Client: A phenylalanine on a target helix stands out at this site, ringed by binder side chains. The target is a response regulator from Flavobacteriaceae, possibly just one domain of it, and the binder is a 92-residue minibinder.

Target sequence: MEVLIFENEFVFLETAFNYVNDLFFNKAINFSVYTKSQDFKSFEKVNKYDAVIVDISLSVKSDLDGFGILKKLQSINYSSEKIIVMTGNHKIEESLNEKGLSNGYDILTKPIEIIALKEFLLKRKKIN

Starting binder: SLEEQLKILEKIKERLKGLLDEELVEEVYEELKKRVKKEYKEIKKEVDDFDEEKFAKFIIEQAAELVYQYLKEKGKDYIDEKKLLDIIEKVI

Predicted structure:
Amino acid sequence: MEVLIFENEFVFLETAFNYVNDLFFNKAINFSVYTKSQDFKSFEKVNKYDAVIVDISLSVKSDLDGFGILKKLQSINYSSEKIIVMTGNHKIEESLNEKGLSNGYDILTKPIEIIALKEFLLKRKKIN
Amino acid sequence: SLEEQLKILEKIKERLKGLLDEELVEEVYEELKKRVKKEYKEIKKEVDDFDEEKFAKFIIEQAAELVYQYLKEKGKDYIDEKKLLDIIEKVI
């Protein structure tokens, strides 16, 4: 299972993601983590990923912020059901609506919960 | 055990007293305590014998992230996230 992650502060999340992989996925998930959108040079090949996790609060050094990445994925027809939005903001649905991104994304609230992360990843495994 | 994980939270609380004011320490501690109890119970339902050392590291990472977010809200965003994590990880 291939999972693409846009997150600038993954040092806080690394154990949680690896722990879910170990406990529930037999270490079978391959995580590809990028702190800046321009470091991922394969958007034309994004369909190889079974899930994309997008942190809305991506680094100011990133060419695209989290909303920009969501718009990019939408523009290239990456399935919105394979996208997980990661945020510390409980009002994120309003912000998504204002930007024309009201696609019913699954939202993983930070600080993340192990079982919630497992369920979201398992859902994407079942889609694929 | 959950009791051992809660003891780690007590050590984290003592470490945080040197970094944050008392009100913020209590706020972070109470949030962590709630999350530890919830997460430990939920994992135990699905996995009979899980790696509790890794659970403790997960707790420490959550503590570091919460502190980092609070410091940023207070305009004290000069603290390096890796350095903050190193400070809190010495609890283990």

Consultant: That is the target's F12. Binder helix 3 runs past it and the target's T15 and Y19, while helix 2 meets the target's F24 and its stretch from P111 to K118. Every structure and outcome here is computed, with nothing measured. Each mutant is compared with the parent sequence, meaning the best design so far.

Client: Would E42W be preferred over the parent sequence for engaging the target?

Consultant: No, the parent sequence is predicted to bind better. In helix 2, E42 only grazes target I115, whereas tryptophan lies against target F24, I115 and K118. However, binder E46 loses its salt bridge to K118, which may be part of the cost of that bulk.

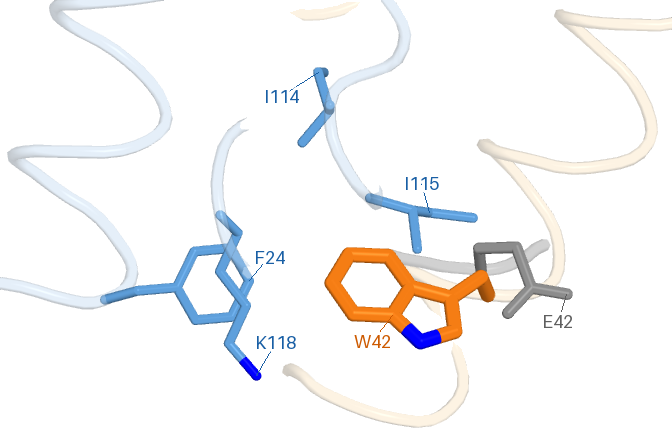
E42W beside target F24, I114, I115 and K118, with the old side chain gray, the new one orange and target residues blue. These views use one predicted model apiece and draw its polar contacts as dashes; a bond that most other predictions lack is treated as absent in the text.

Client: If we make Y68L, do we lose affinity?

Consultant: No, predicted affinity is kept. This helix 3 tyrosine hydrogen-bonds to target E9 and rests against E9 and F12. Leucine makes no lasting contact, and binder E65 also leaves F12, so those contacts seem dispensable. The parent sequence stays.

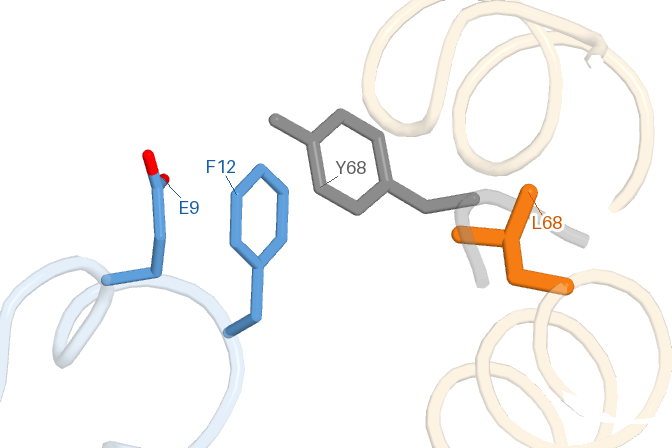
Y68L with target E9 and F12.

Client: True or false: F55Y would boost the binder's affinity for the target.

Consultant: False; modelled affinity goes down. Either ring sits against target Y19 from helix 3, but binder K38 loses its salt bridge to target E113. The added hydroxyl may fit poorly in a nonpolar spot and shift the binder.

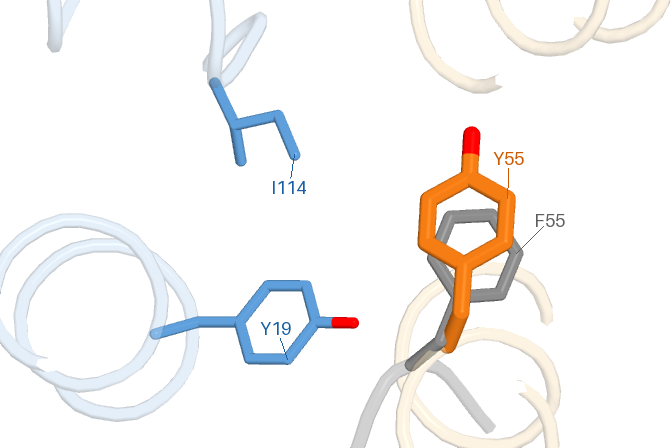
F55Y with target Y19 and I114.

Client: Would E39Q be favored over the parent sequence?

Consultant: Yes, it is predicted to bind far better. In helix 2, E39 holds a negative charge close to target E113. Glutamine still touches E113 and hydrogen-bonds to the backbone of target I114, while binder K38 settles against E113. The likely benefit is relief from repulsion with the hydrogen bond intact. This mutant becomes the parent sequence.

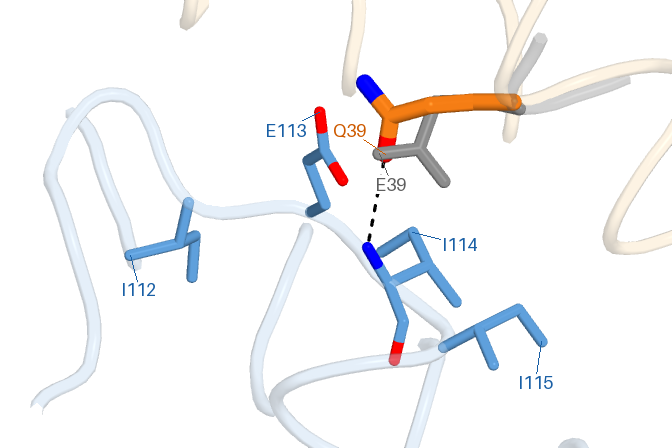
E39Q with target I112, E113, I114 and I115.

Client: Does R35K+Q39E cost us affinity?

Consultant: No, computed affinity holds about level. In helix 2, R35 touches target P111 and hydrogen-bonds to its backbone; lysine bonds to the backbone of target I112 instead. Glutamate returns at 39, this time without the close charge clash with E113. Its penalty may depend on the surroundings, though the edits' effects cannot be separated. We keep R35 and Q39.

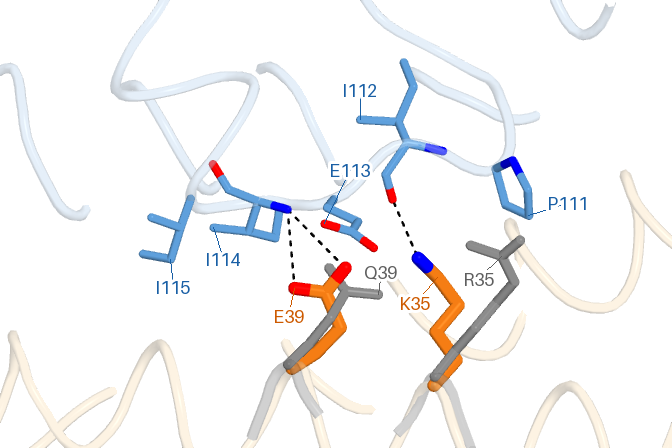
R35K+Q39E with target P111, I112, E113, I114 and I115.

Client: True or false: F50P+E65H would raise affinity.

Consultant: True, predicted affinity goes up. The loop residue F50 only skims target Y19 and L23. With proline there, its backbone hydrogen-bonds to Y19, replacing a bond from binder D51. In helix 3, histidine gives up the salt bridge from E65 to target K110 but lies against target F12, K110 and P111. A stiffer loop and a well-seated ring could both help, and neither can be credited alone. Both enter the parent sequence.

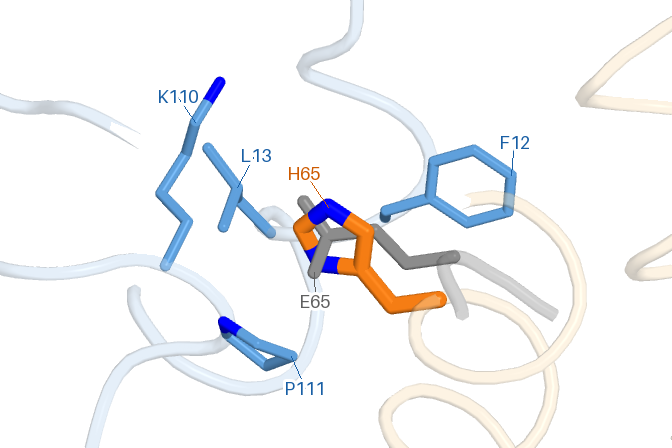
E65H with target F12, L13, K110 and P111.

Client: Would I43V+L66V engage the target better than the parent sequence?

Consultant: No; neither is predicted to bind better. In helix 2, V43 still touches target I114 and I115 but no longer reaches Y19. In helix 3, V66 nearly lets go of target P111. This trimming of nonpolar side chains appears tolerated, but it is not carried forward.

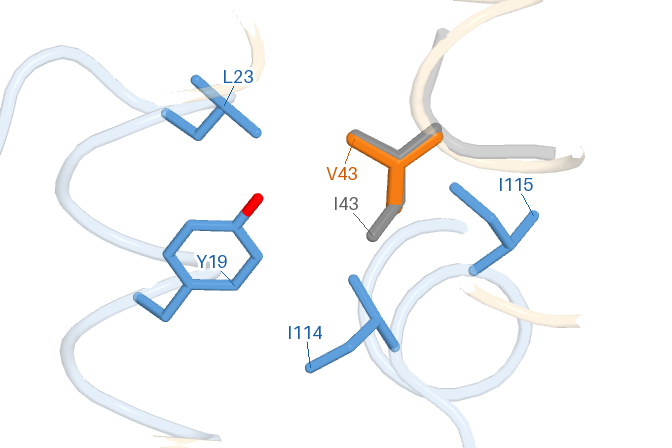
I43V with target Y19, L23, I114 and I115.

Client: With D51E+Q69F, do we lose affinity?

Consultant: No, it is expected to hold. The loop residue D51 hardly meets target Y19, while the longer glutamate reaches target L23. At 69, phenylalanine lies against target K110 and P111 but loses glutamine's hydrogen bond to the K110 backbone. Gains and losses may cancel, and the parent sequence stands.

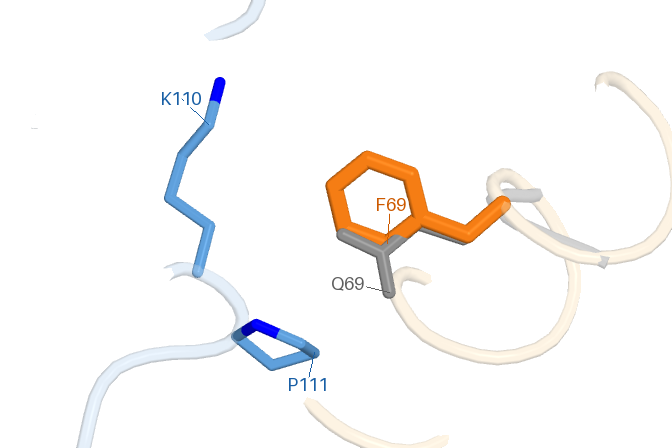
Q69F with target K110 and P111.

Client: True or false: P50G+F55W would strengthen binding.

Consultant: False; predicted affinity drops steeply. In the parent sequence, both residues engage target Y19, P50 through its backbone and F55 through its ring. The mutant has no reliable modelled placement, so its contacts cannot be read. Glycine might loosen the loop and tryptophan might crowd the interface, but either or both could be responsible.

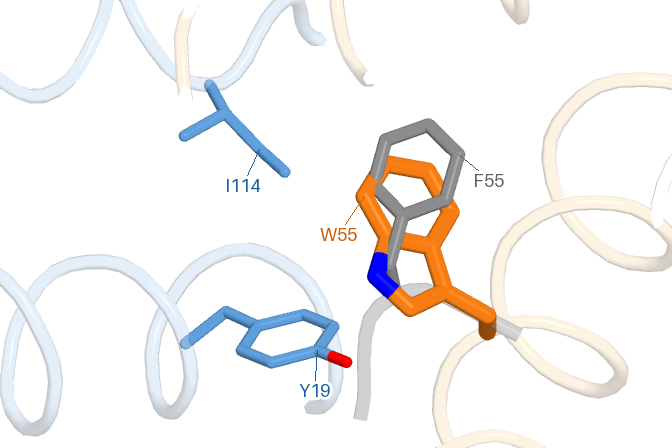
F55W with target Y19 and I114.

Client: Would K54M be preferred over the parent sequence?

Consultant: No; the two are predicted to bind about equally. In helix 3, K54 rests on target Y19 and forms a salt bridge with target D22, but also sits near target K27. Methionine drops both the attraction and the repulsion, possibly an even trade, and touches target N18 and Y19. Lysine stays.

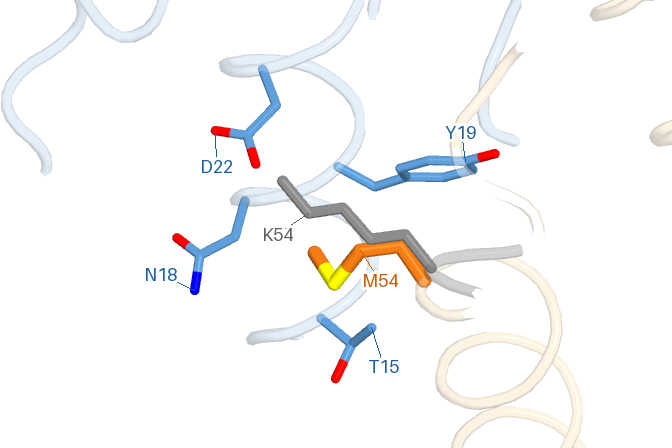
K54M with target T15, N18, Y19 and D22.

Client: If we make K57N, does affinity fall?

Consultant: No, modelled affinity is unchanged. Lysine and asparagine alike only brush target T15 from helix 3, so there seems little to gain or lose. The edit is left out.

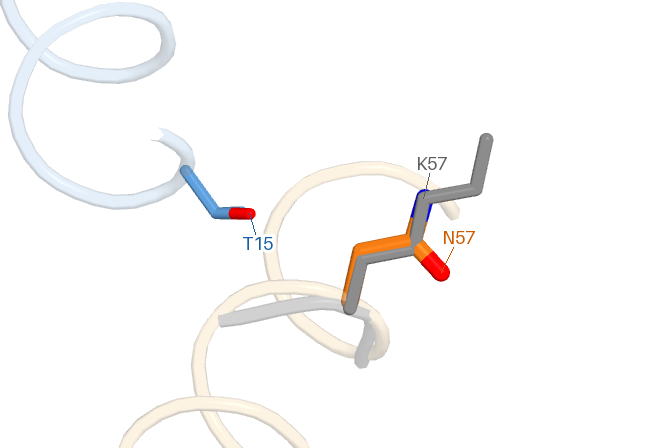
K57N with target T15.

Client: True or false: D77N would boost affinity.

Consultant: False; predicted affinity stays level. Neither side chain at this loop position holds any contact with the target, so the charge is probably too remote to matter. We keep D77.

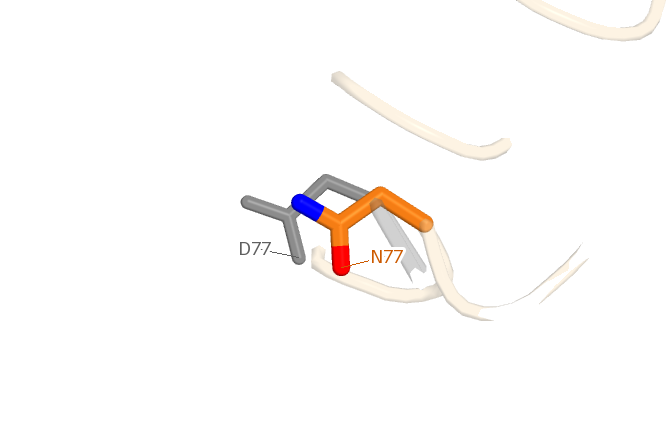
D77N, with no target residue near enough to be drawn.

Client: Would E61K+H65R be the better choice for engaging the target?

Consultant: No, the prediction favors the parent sequence. In helix 3, E61 hydrogen-bonds to the target's T15 side chain and the backbone of E14, T15 and A16. A carboxylate suits the exposed amide groups near the start of a helix. Lysine swaps that network for a bond to the target's V11 backbone. R65 gains a salt bridge to target E9, but leaves P111 and brings positive charge near target K110. Either edit could explain the decline.

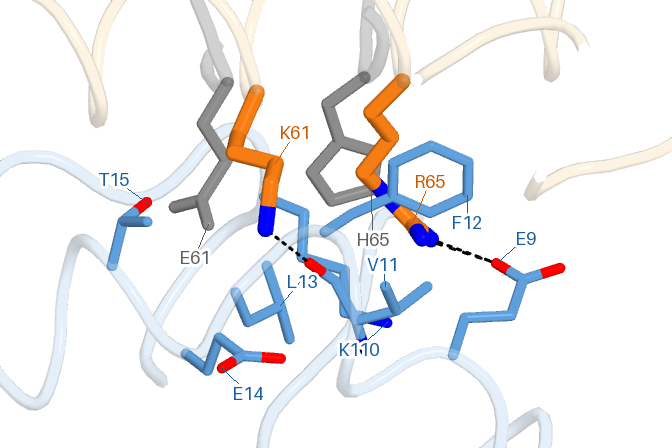
E61K+H65R with target E9, V11, F12, L13, E14, T15 and K110.

Client: Do we give up affinity with K54Y?

Consultant: No, computed affinity is kept. Tyrosine spreads across target T15, N18, Y19 and D22, losing the salt bridge to D22 and the repulsion from K27. Like lysine and methionine, it touches Y19, so this position seems to accept varied long or large side chains. The parent sequence is unchanged.

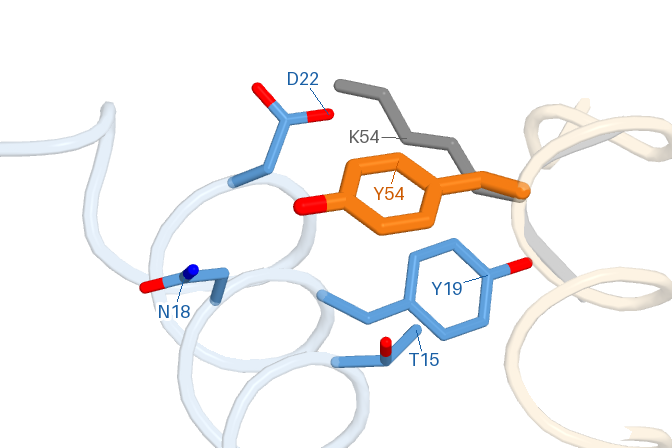
K54Y with target T15, N18, Y19 and D22.

Client: True or false: A64G would improve affinity.

Consultant: False; it is predicted to stay about the same. The alanine methyl in helix 3 meets target F12, and glycine scarcely does. That small contact apparently adds little, and A64 remains.

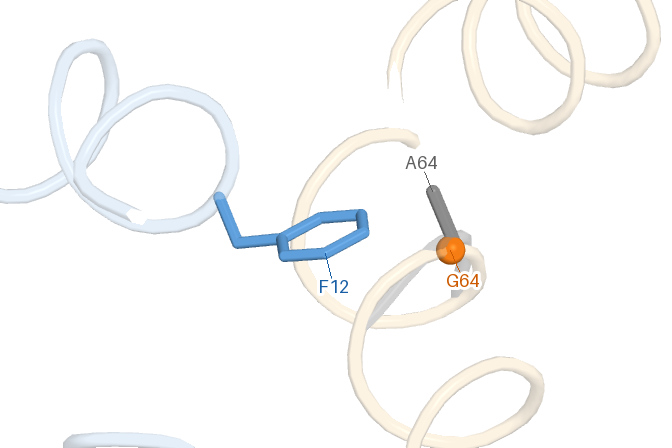
A64G with target F12.

Client: Would E46Q be favored over the parent sequence?

Consultant: No; neither has a predicted edge. In helix 2, E46 touches target F24 and forms a salt bridge with target K118, but lies near target E119. Glutamine has just a hydrogen bond to K118, and shedding the repulsion may offset what it loses. So a lost salt bridge alone may not explain the E42W result. We keep E46.

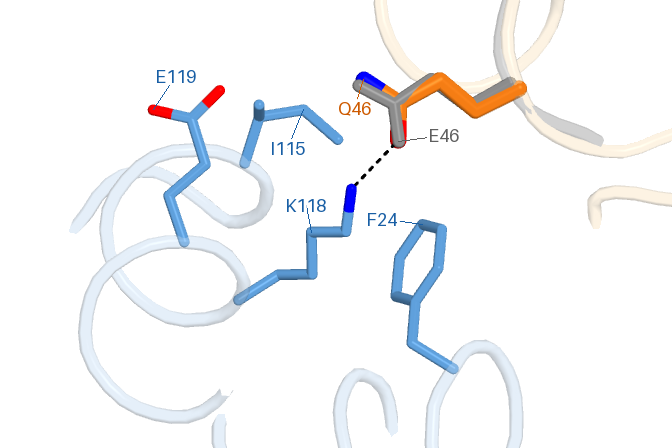
E46Q with target F24, I115, K118 and E119.

Client: If we make L66T, do we lose affinity?

Consultant: No, expected affinity holds. Threonine loses leucine's contact with target P111, and binder R35 loses its bond to the P111 backbone, while binder H65 gains one to target E9. As with valine here, close contact with P111 looks optional. Leucine stays.

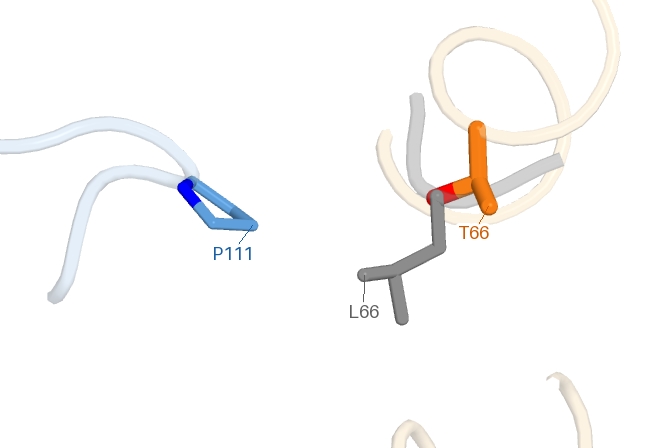
L66T with target P111.

Client: Which design comes out best overall?

Consultant: The one carrying E39Q+F50P+E65H. It is predicted to bind far better than the start, and its interface is modelled with confidence.

Final binder: SLEEQLKILEKIKERLKGLLDEELVEEVYEELKKRVKKQYKEIKKEVDDPDEEKFAKFIIEQAAHLVYQYLKEKGKDYIDEKKLLDIIEKVI

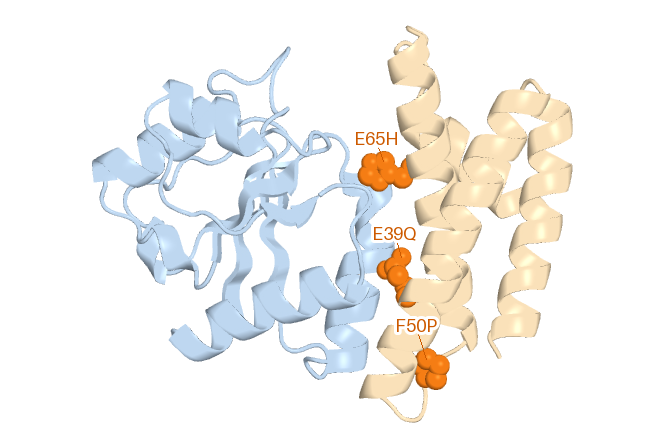
The whole final complex, with the target pale blue, the binder pale orange and side chains that differ from the start as orange spheres.

Client: What does this target want from a binder?

Consultant: The predictions most clearly favor a neutral amide at binder position 39, bonding to the target's I114 backbone without repelling E113. They favor phenylalanine at 55 against target Y19, and the pairing of proline at 50, near Y19, with histidine at 65, among target F12, K110 and P111. Glutamate at 61 suits the backbone around target T15, though its contribution is not isolated. Binder F58 against target A16 and I114, and Q62 bonded to the I112 backbone, also line the interface but are never varied.

Binder positions 46, 54, 57, 64, 66, 68 and 77 tolerate the substitutions tried, with no predicted gain. The predictions argue against tryptophan at 42, tyrosine at 55, and the pairs P50G+F55W and E61K+H65R. They also favor keeping negative charge at 39 from crowding target E113.